# Antibody substitutions against a bacterial DUF7660 protein

Target, a bacterial DUF7660 domain-containing protein: MDLHEQINLVDSNKKLAEFVEALQNDLLSNPEDWENTRLDLFLEAMAAWVHSMENVYKNTGGEFPNQPSWKMIADILYAAKGYE

Starting antibody Fv: VH: EVQLVESGGGLVQPGGSLRLSCAASGFKIKHKYMNWVRQAPGKGLEWVGEIRKVASFVTTHYAESVKGRFTISRDDSKNSLYLQMNSLKTEDTAVYYCARIAKINNSPPNSQNGKDPWGQGTTVTVSS VL: DIVMTQTPLSLSVTPGQPASISCKSSQSLLDSRGHTLLNWVLQKPGQSPQRLIYEASYRASGVPDRFSGSGSGTDFTLKISRVEAEDVGVYYCMQLLNLATFGQGTKLEIK

Predicted complex (target, then binder):
Amino acid sequence: MDLHEQINLVDSNKKLAEFVEALQNDLLSNPEDWENTRLDLFLEAMAAWVHSMENVYKNTGGEFPNQPSWKMIADILYAAKGYE
Amino acid sequence: EVQLVESGGGLVQPGGSLRLSCAASGFKIKHKYMNWVRQAPGKGLEWVGEIRKVASFVTTHYAESVKGRFTISRDDSKNSLYLQMNSLKTEDTAVYYCARIAKINNSPPNSQNGKDPWGQGTTVTVSS
Amino acid sequence: DIVMTQTPLSLSVTPGQPASISCKSSQSLLDSRGHTLLNWVLQKPGQSPQRLIYEASYRASGVPDRFSGSGSGTDFTLKISRVEAEDVGVYYCMQLLNLATFGQGTKLEIK
């Protein structure tokens, strides 16, 4: 299952764990698709996404939730792959 | 070899529509910041818009001059970028380039993702 | 909207001499992570644009080391230490902090 499809199913800690495993496998199998392959760059991108993600929710017609959801956590991890 | 090739330009009357295509090879557009840029005859470069996929989001942004008339899309299975242009005006006459434009240097020190490619352009003429 | 202003708009240089192009933005191009989101692009006669510099100072792959970028905040400079005939074209600065905006371009000619 494509990561972009799988992320929409992340609604529990178990589904989040499965998504993180899939994300790891994506790095191992397709490292050329990753902008941020070093841990320091991954964390930098993650922090940048978290700083700006409210605007992304608003700009895509979504509501920015008051509380983190399981999918929001998955989105943070997935964004760190390639956010600039 | 990393390459972008635009197609679909032509002559169209004001108020008409045209769809441009951009075929990418040597990299996957799915994970990249993809852009349209245009250049009117004898003028400088003008950014038209961008599309990218980040996390579960697909975001698009447009220059004010084209907002509401132009739509950027992509087909990841065909590794292709598109520009749908509606309600065309004479001031939309330009060479249209697709481009991968990187903002920051995230690459490992010696990998240098190569150049950020620009296509060779496709000409759109909007004239009565 | 971020306005990008280039000076000069035209430059005529004897081969082997240095050239310098200034680019000023209407607001700082420093993002929240400390990256300066300013690119330089060259369009040679009859060709499509090509990237020269990104993040104000990093040379793109294949760009000769006679090209250098510097600056921060709102003031940026592209320098060519020794101009060669192949350097002719129009040079654009480009901000990437808020959407994207090109400067007006600087036409470099060989005298």
């Amino acid at each position: 299952m494509d990561l972009h499809e799988q992320i929409n199913l992340v609604d529990s800690n178990k589904k989040l764990a499965e998504f993180v495993e899939a994300l790891q496998n994506d790095l191992l199998s397709n490292p050329e698709d990753w902008e941020n392959t070093r841990l320091d760059l991954f964390l930098e991108a993650m922090a940048a996404w978290v700083h700006s993600m409210e605007n992304v929710y608003k700009n895509t017609g979504g509501e920015f939730p008051n509380q983190p959801s399981w999918k929001m956590i998955a989105d943070i991890l997935y964004a760190a792959k390639g956010y600039e | 070899e990393v390459q972008l090739v635009e197609s679909g330009g032509g002559l169209v009357q004001p108020g008409g529509s045209l769809r441009l295509s951009c075929a990418a090879s040597g990299f996957k557009i799915k994970h990249k910041y993809m852009n349209w840029v245009r250049q009117a005859p004898g003028k400088g470069l003008e950014w038209v818009g961008e599309i990218r996929k980040v996390a579960s989001f697909v975001t698009t942004h447009y220059a004010e001059s084209v907002k509401g008339r132009f739509t950027i899309s992509r087909d990841d299975s065909k590794n292709s970028l598109y520009l749908q242009m509606n309600s065309l005006k004479t001031e939309d006459t330009a060479v249209y380039y697709c481009a991968r434009i990187a903002k920051i240097n995230n690459s490992p020190p010696n990998s240098q993702n190569g150049k950020d490619p620009w296509g060779q352009g496709t000409t759109v003429t909007v004239s009565s | 909207d971020i306005v990008m202003t280039q000076t000069p708009l035209s430059l005529s240089v004897t081969p082997g001499q240095p050239a310098s192009i200034s680019c000023k933005s209407s607001q700082s191009l420093l993002d929240s992570r400390g990256h300066t989101l300013l690119n330089w692009v060259l369009q040679k006669p009859g060709q499509s644009p090509q990237r020269l510099i990104y993040e104000a100072s990093y040379r793109a792959s294949g760009v000769p080391d006679r090209f250098s970028g510097s600056g921060s905040g709102t003031d940026f400079t592209l320098k060519i230490s020794r101009v060669e005939a192949e350097d002719v074209g129009v040079y654009y600065c480009m901000q990437l902090l808020n959407l994207a905006t090109f400067g007006q371009g600087t036409k470099l000619e060989i005298k």

The target site has a largely hydrophobic patch, including Trp49, Tyr78, Ala79 and Tyr83, where the antibody's CDR-H2 loop sits. CDR-H1, CDR-H3 and CDR-L1 meet acidic residues, among them Asp2, Asp33, Glu35, Glu44 and Glu84. Antibody residues are labelled VH or VL and numbered sequentially along each chain.

The structures and the direction of every change in binding are computed predictions, unconfirmed by measurement. Each step makes one substitution in the running best, initially the starting design.

## CDR-H3, CDR-H1 and CDR-H2 across the site

Step 1. With glutamine in place of VH Asn106, does the antibody attach better?

Result: No, it is predicted to attach about as before. In CDR-H3, asparagine rests against target Glu35 and hydrogen-bonds to Asn36. Glutamine, one carbon longer, keeps the packing and gives up the hydrogen bond at little apparent cost. The running best stays the same.

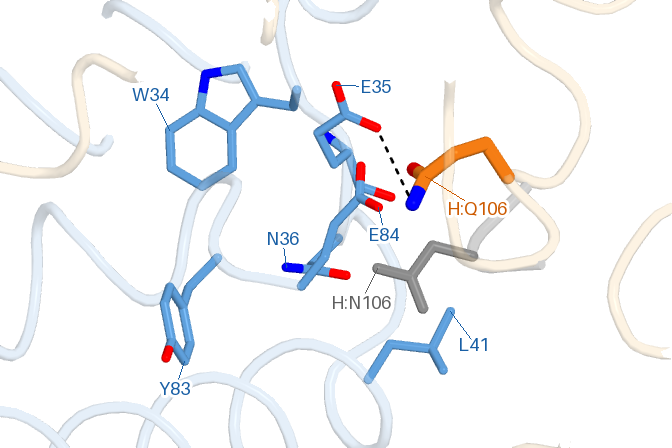
Glutamine (orange) in place of VH Asn106 (gray), with target residues including Glu35 and Asn36 in blue. Throughout, dashed lines are the polar contacts of just the one model drawn; the description keeps to bonds found in a majority of the models.

Step 2. With asparagine in place of VH His31, does binding go down?

Result: No, predicted binding stays level. The CDR-H1 histidine lies against target Asp33, whereas the smaller asparagine only grazes Asp33 and Lys81. The ring's packing therefore seems to contribute little. Histidine is retained.

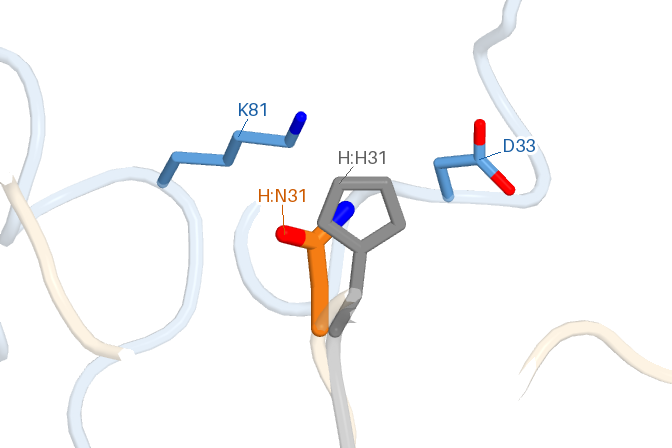
Asparagine in place of VH His31, with target Asp33 and Lys81.

Step 3. Does tryptophan in place of VH Val54 improve affinity?

Result: No, predicted affinity drops sharply. This CDR-H2 valine nestles among target Trp49, Ala79 and Tyr83. With tryptophan the complex cannot be modelled reliably, so its contacts are unknown. The large indole probably needs more room than the patch offers, and valine stays.

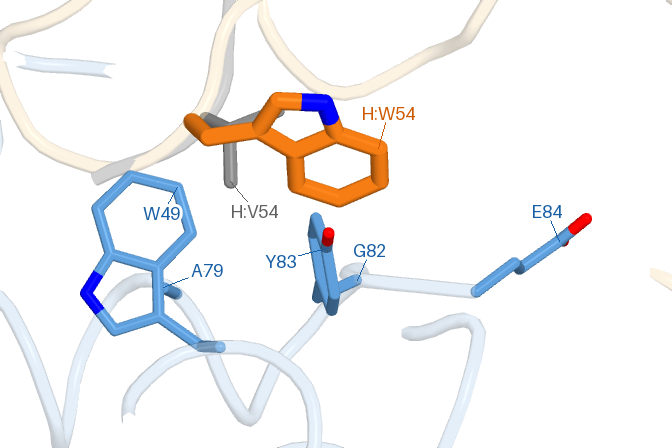
Tryptophan in place of VH Val54, with target Trp49, Ala79 and Tyr83.

Step 4. With lysine in place of VH Ala102, does the antibody attach better?

Result: Yes, it is predicted to attach better. The CDR-H3 alanine scarcely reaches target Glu84, while lysine forms salt bridges with Glu35 and Glu84. A long, positive side chain appears well suited to these acidic loop residues. VH Gln112 and VH Asn113 also gain contact with target Glu32, and VH His31 leaves target Asp33. This design becomes the running best.

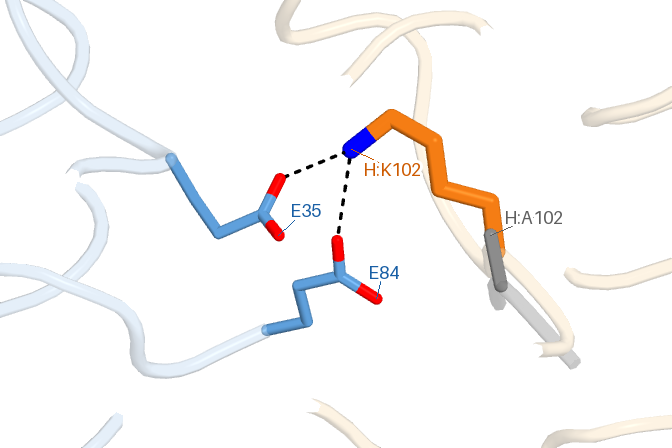
Lysine in place of VH Ala102, with target Glu35 and Glu84.

## CDR-H2 and CDR-H1 along the target helices

Step 5. With isoleucine in place of VH Ala55, does binding go down?

Result: Yes, predicted binding goes down. The CDR-H2 alanine fits against target Asp75, Tyr78 and Ala79. Isoleucine keeps these and adds Trp49, but its neighbors VH Lys53 and VH Ser56 lose their packing with target His4 and Ile7, and contacts shift in the other VH loops. The extra bulk may unseat CDR-H2, and alanine stays.

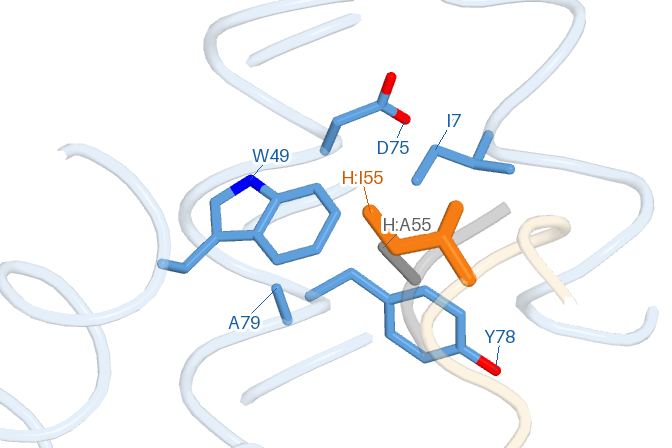
Isoleucine in place of VH Ala55, with target Trp49, Asp75, Tyr78 and Ala79.

Step 6. Does methionine in place of VH Ser56 improve affinity?

Result: No, computed affinity drops. Serine, also in CDR-H2, touches target Ile7 and hydrogen-bonds to Lys71 and Asp75, engaging Asp75 through its backbone too. Methionine lies against target His4 and Ile7 and makes none of those bonds. Nonpolar contact seems a poor exchange for a hydroxyl beside charged partners. Serine is kept.

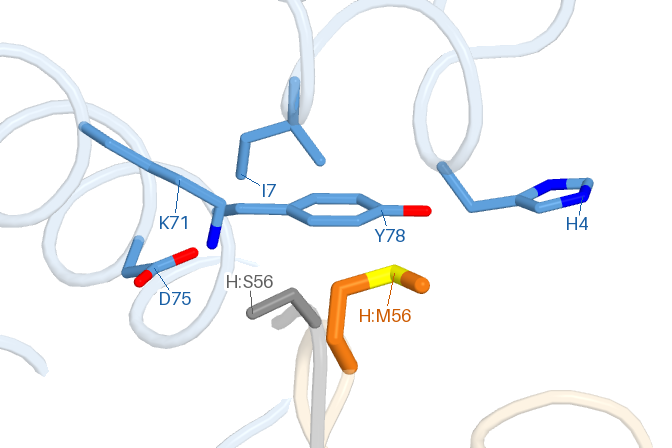
Methionine in place of VH Ser56, with target His4, Ile7, Lys71 and Asp75.

Step 7. With histidine in place of VH Lys28, does the antibody attach better?

Result: No, it is expected to attach about as before. The CDR-H1 lysine leans on target Asp33 and forms a salt bridge with it. Histidine keeps the packing and offers a hydrogen bond instead, suggesting that a full charge is dispensable here. The running best is unchanged.

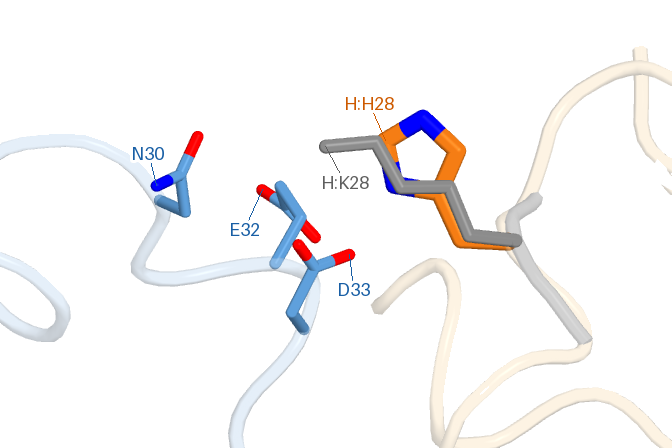
Histidine in place of VH Lys28, with target Asn30, Glu32 and Asp33.

Step 8. With aspartate in place of VH His31, does binding go down?

Result: No, predicted binding goes up instead, by a large margin. In the running best, this histidine sits against target Tyr78 and Lys81 and hydrogen-bonds to Lys81. Aspartate preserves the packing, forms a salt bridge with Lys81 and hydrogen-bonds to target His4 and Tyr78. VH Lys28 meanwhile loses its salt bridge to target Asp33.

The negative charge probably matters, since neutral asparagine makes no difference in step 2, although that comparison is imperfect because the earlier design lacks VH Lys102. Aspartate is carried forward.

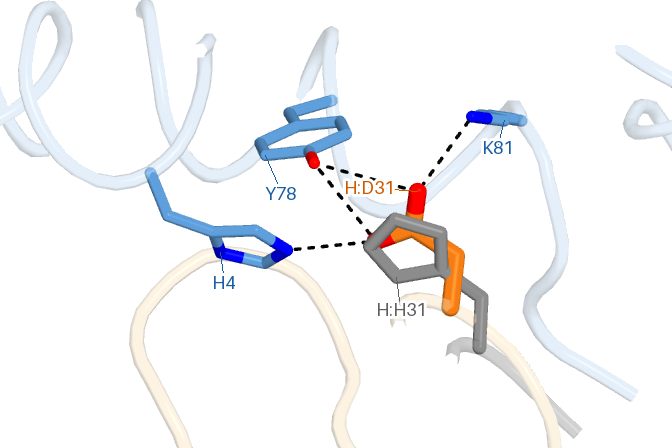
Aspartate in place of VH His31, with target His4, Tyr78 and Lys81.

Step 9. Does leucine in place of VH Lys30 improve affinity?

Result: No, predicted affinity drops. This CDR-H1 lysine forms a salt bridge with target Asp2 and lies along His4. Leucine merely brushes target His4 and Tyr78, and the adjacent VH Asp31 loses its hydrogen bonds to both. Lysine may supply charge pairing while also positioning its neighbor, and it stays.

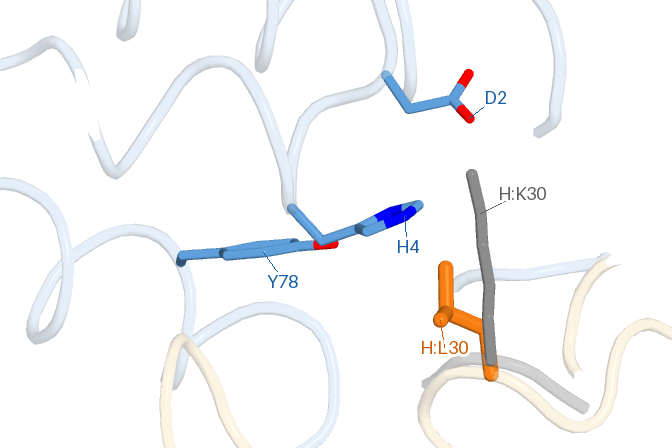
Leucine in place of VH Lys30, with target Asp2, His4 and Tyr78.

Step 10. With valine in place of VH Ala55, does the antibody attach better?

Result: No, it is predicted to attach far less well. Valine still meets target Asp75, Tyr78 and Ala79, but lacks the backbone hydrogen bond that alanine now makes to target His4. VH Ser56 also loses its bond to target Lys71. As with isoleucine, a branched side chain may displace the loop, though size alone cannot explain why valine's setback is so large. Alanine remains.

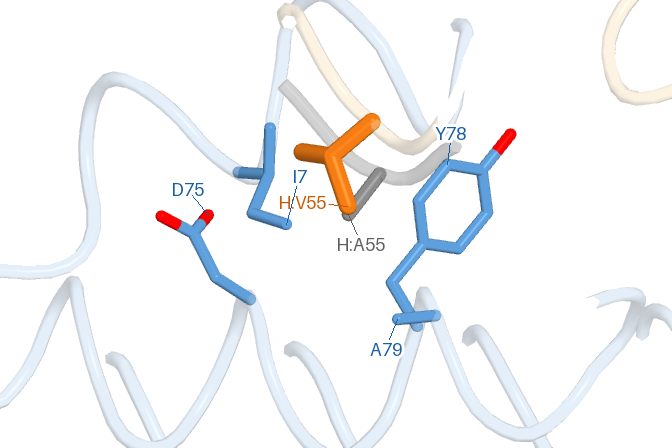
Valine in place of VH Ala55, with target Asp75, Tyr78 and Ala79.

## The acidic loops, the hydrophobic patch and the target's N-terminus

Step 11. With aspartate in place of VH Asn113, does binding go down?

Result: Yes, modelled binding goes down. The CDR-H3 asparagine hydrogen-bonds to the backbone of target Glu32 and Trp34 and rests on Glu35. Aspartate holds no lasting contact with the target. Its side chain cannot donate hydrogen bonds and is probably repelled by the nearby acids. Asparagine is retained.

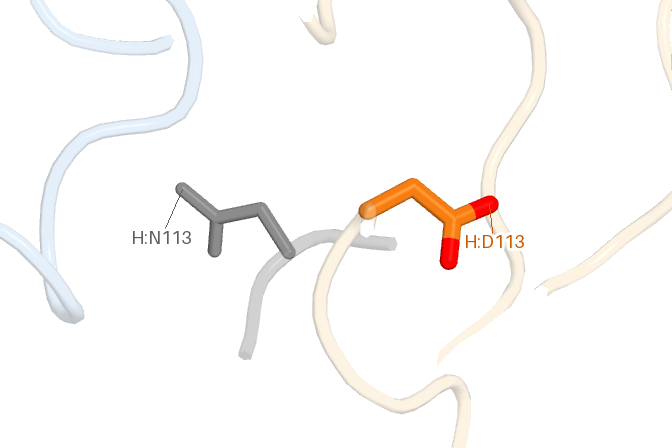
Aspartate in place of VH Asn113, with the previous antibody overlaid on the new pose and no target residue near enough to draw.

Step 12. Does leucine in place of VH Lys102 improve affinity?

Result: No, predicted affinity drops steeply. Lysine's salt bridges to target Glu35 and Glu84 disappear, and leucine makes only glancing contact with either. Alanine and leucine both fare worse than lysine, which points to positive charge and reach as the useful properties. Lysine stays.

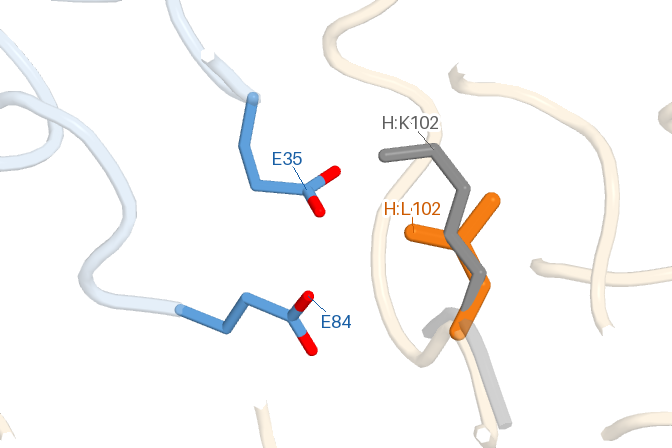
Leucine in place of VH Lys102, with target Glu35 and Glu84.

Step 13. With leucine in place of VH Val54, does the antibody attach better?

Result: No, it is predicted to attach much less well. Leucine retains valine's contacts with target Trp49, Ala79 and Tyr83 and adds Gly82, so the contacts do not explain the loss. Together with the tryptophan result, it suggests a space best filled by a compact side chain. Valine is kept.

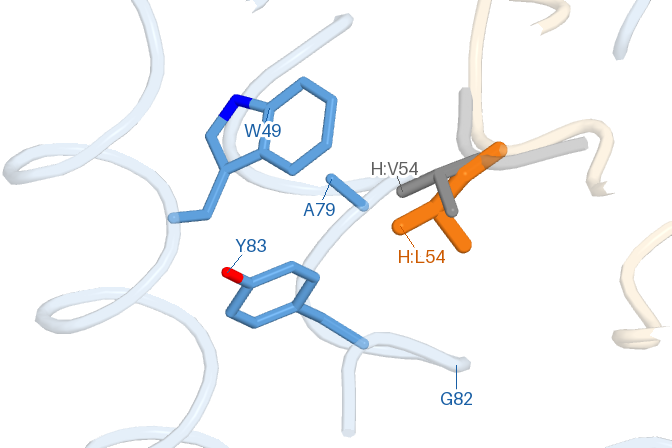
Leucine in place of VH Val54, with target Trp49, Ala79, Gly82 and Tyr83.

Step 14. With lysine in place of VH Ala55, does binding go down?

Result: Yes, predicted binding goes down greatly. Alanine tucks against target Asp75, Tyr78 and Ala79, while the lysine variant yields no trustworthy bound structure. Despite the nearby acid, there is probably too little room for a long, charged side chain. The running best keeps alanine.

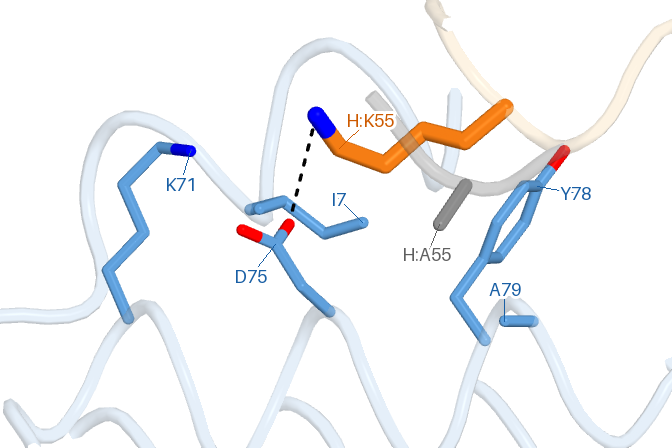
Lysine in place of VH Ala55, with target Lys71, Asp75, Tyr78 and Ala79.

Step 15. Does isoleucine in place of VH Lys30 improve affinity?

Result: No, computed affinity drops. Isoleucine preserves the packing against target His4 but loses the salt bridge to Asp2, and VH Asp31 again loses its hydrogen bond to target His4. Both hydrophobic replacements thus suggest that the charge is valuable. Lysine remains.

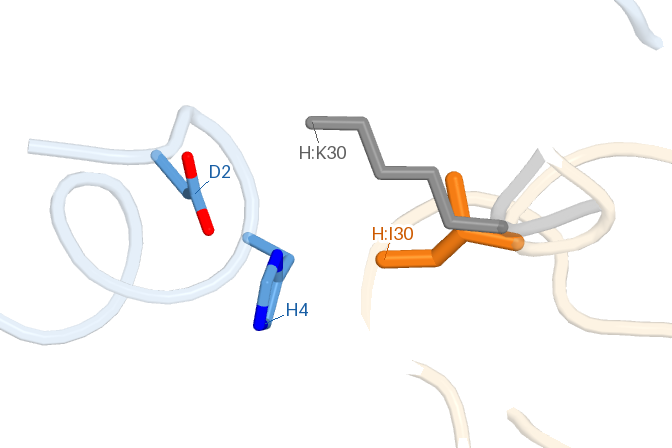
Isoleucine in place of VH Lys30, with target Asp2 and His4.

## CDR-H3 and CDR-L1 beside target Glu32 and Glu44

Step 16. With proline in place of VH Gln112, does the antibody attach better?

Result: Yes, it is predicted to attach better. Glutamine rests against target Glu32, whereas proline has no persistent target contact. Elsewhere in CDR-H3, VH Asn106 gains a backbone hydrogen bond to target Glu35 and packing against Leu41, and VH Ser107 bonds to the backbone of target Trp34. Some CDR-H1 and CDR-L1 contacts are lost. Proline restricts the backbone and may help indirectly by favoring a suitable loop shape. It joins the running best.

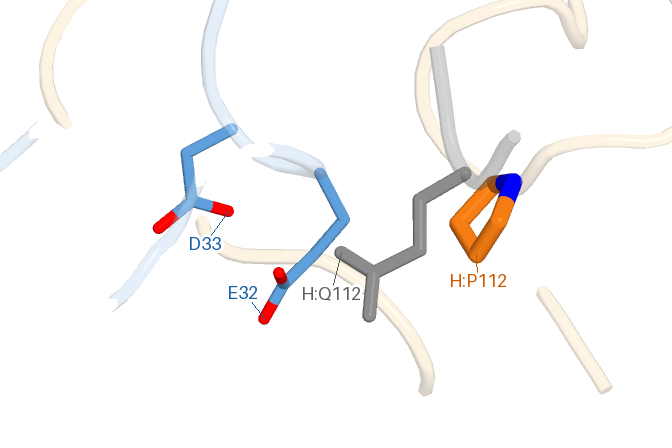
Proline in place of VH Gln112, with target Glu32 and Asp33.

Step 17. With serine in place of VL Arg33, does binding go down?

Result: No, predicted binding stays level. The CDR-L1 arginine lies across target Glu44 and Ala48 and hydrogen-bonds to the backbone of Glu84. Serine keeps only the Glu44 contact, so the others appear to add little overall. Arginine stays.

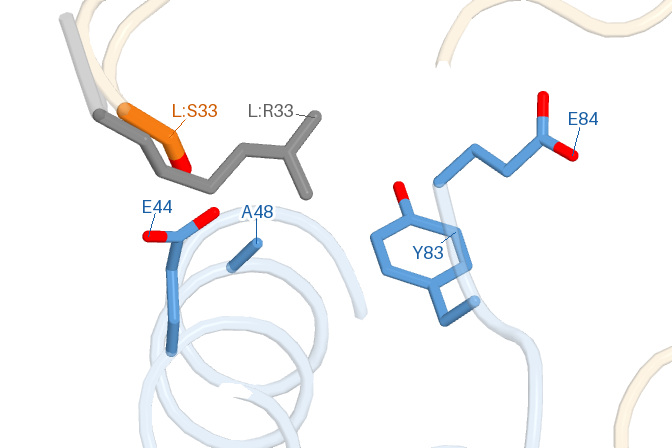
Serine in place of VL Arg33, with target Glu44, Ala48 and Glu84.

## The whole interface

The overall best is the design from step 16, with lysine in place of VH Ala102, aspartate in place of VH His31 and proline in place of VH Gln112. It is predicted to bind far better than the start, and its interface is modelled with confidence.

Its sequence: VH: EVQLVESGGGLVQPGGSLRLSCAASGFKIKDKYMNWVRQAPGKGLEWVGEIRKVASFVTTHYAESVKGRFTISRDDSKNSLYLQMNSLKTEDTAVYYCARIKKINNSPPNSPNGKDPWGQGTTVTVSS VL: DIVMTQTPLSLSVTPGQPASISCKSSQSLLDSRGHTLLNWVLQKPGQSPQRLIYEASYRASGVPDRFSGSGSGTDFTLKISRVEAEDVGVYYCMQLLNLATFGQGTKLEIK

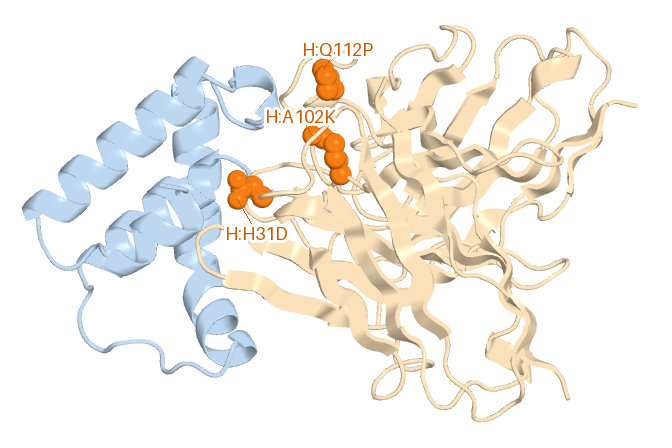
The final complex, with the target in pale blue, the antibody in pale orange and the substituted VH Asp31, Lys102 and Pro112 as orange spheres.

In CDR-H2, the predictions favor a close fit of small side chains: compact, hydrophobic VH Val54 against target Trp49 and Tyr83, tiny VH Ala55 against target Tyr78 and Ala79, and the hydroxyl of VH Ser56 beside target Lys71 and Asp75. VH Phe57 adds aromatic packing around target Trp49 and Tyr57, though no step tests it.

Around this patch, they favor matched charges: VH Lys30 for target Asp2, VH Asp31 for target Lys81, and VH Lys102 for target Glu35, with Glu84 nearby. CDR-H3 also does better with a neutral hydrogen-bond donor at VH 113 and proline at VH 112. VH 28, VH 106 and VL 33 each tolerate the polar replacement tried.

The predictions argue against enlarging VH 54, 55 or 56, replacing the lysines at VH 30 and 102 with hydrophobic residues, or placing a negative charge at VH 113 beside the target's acidic loop.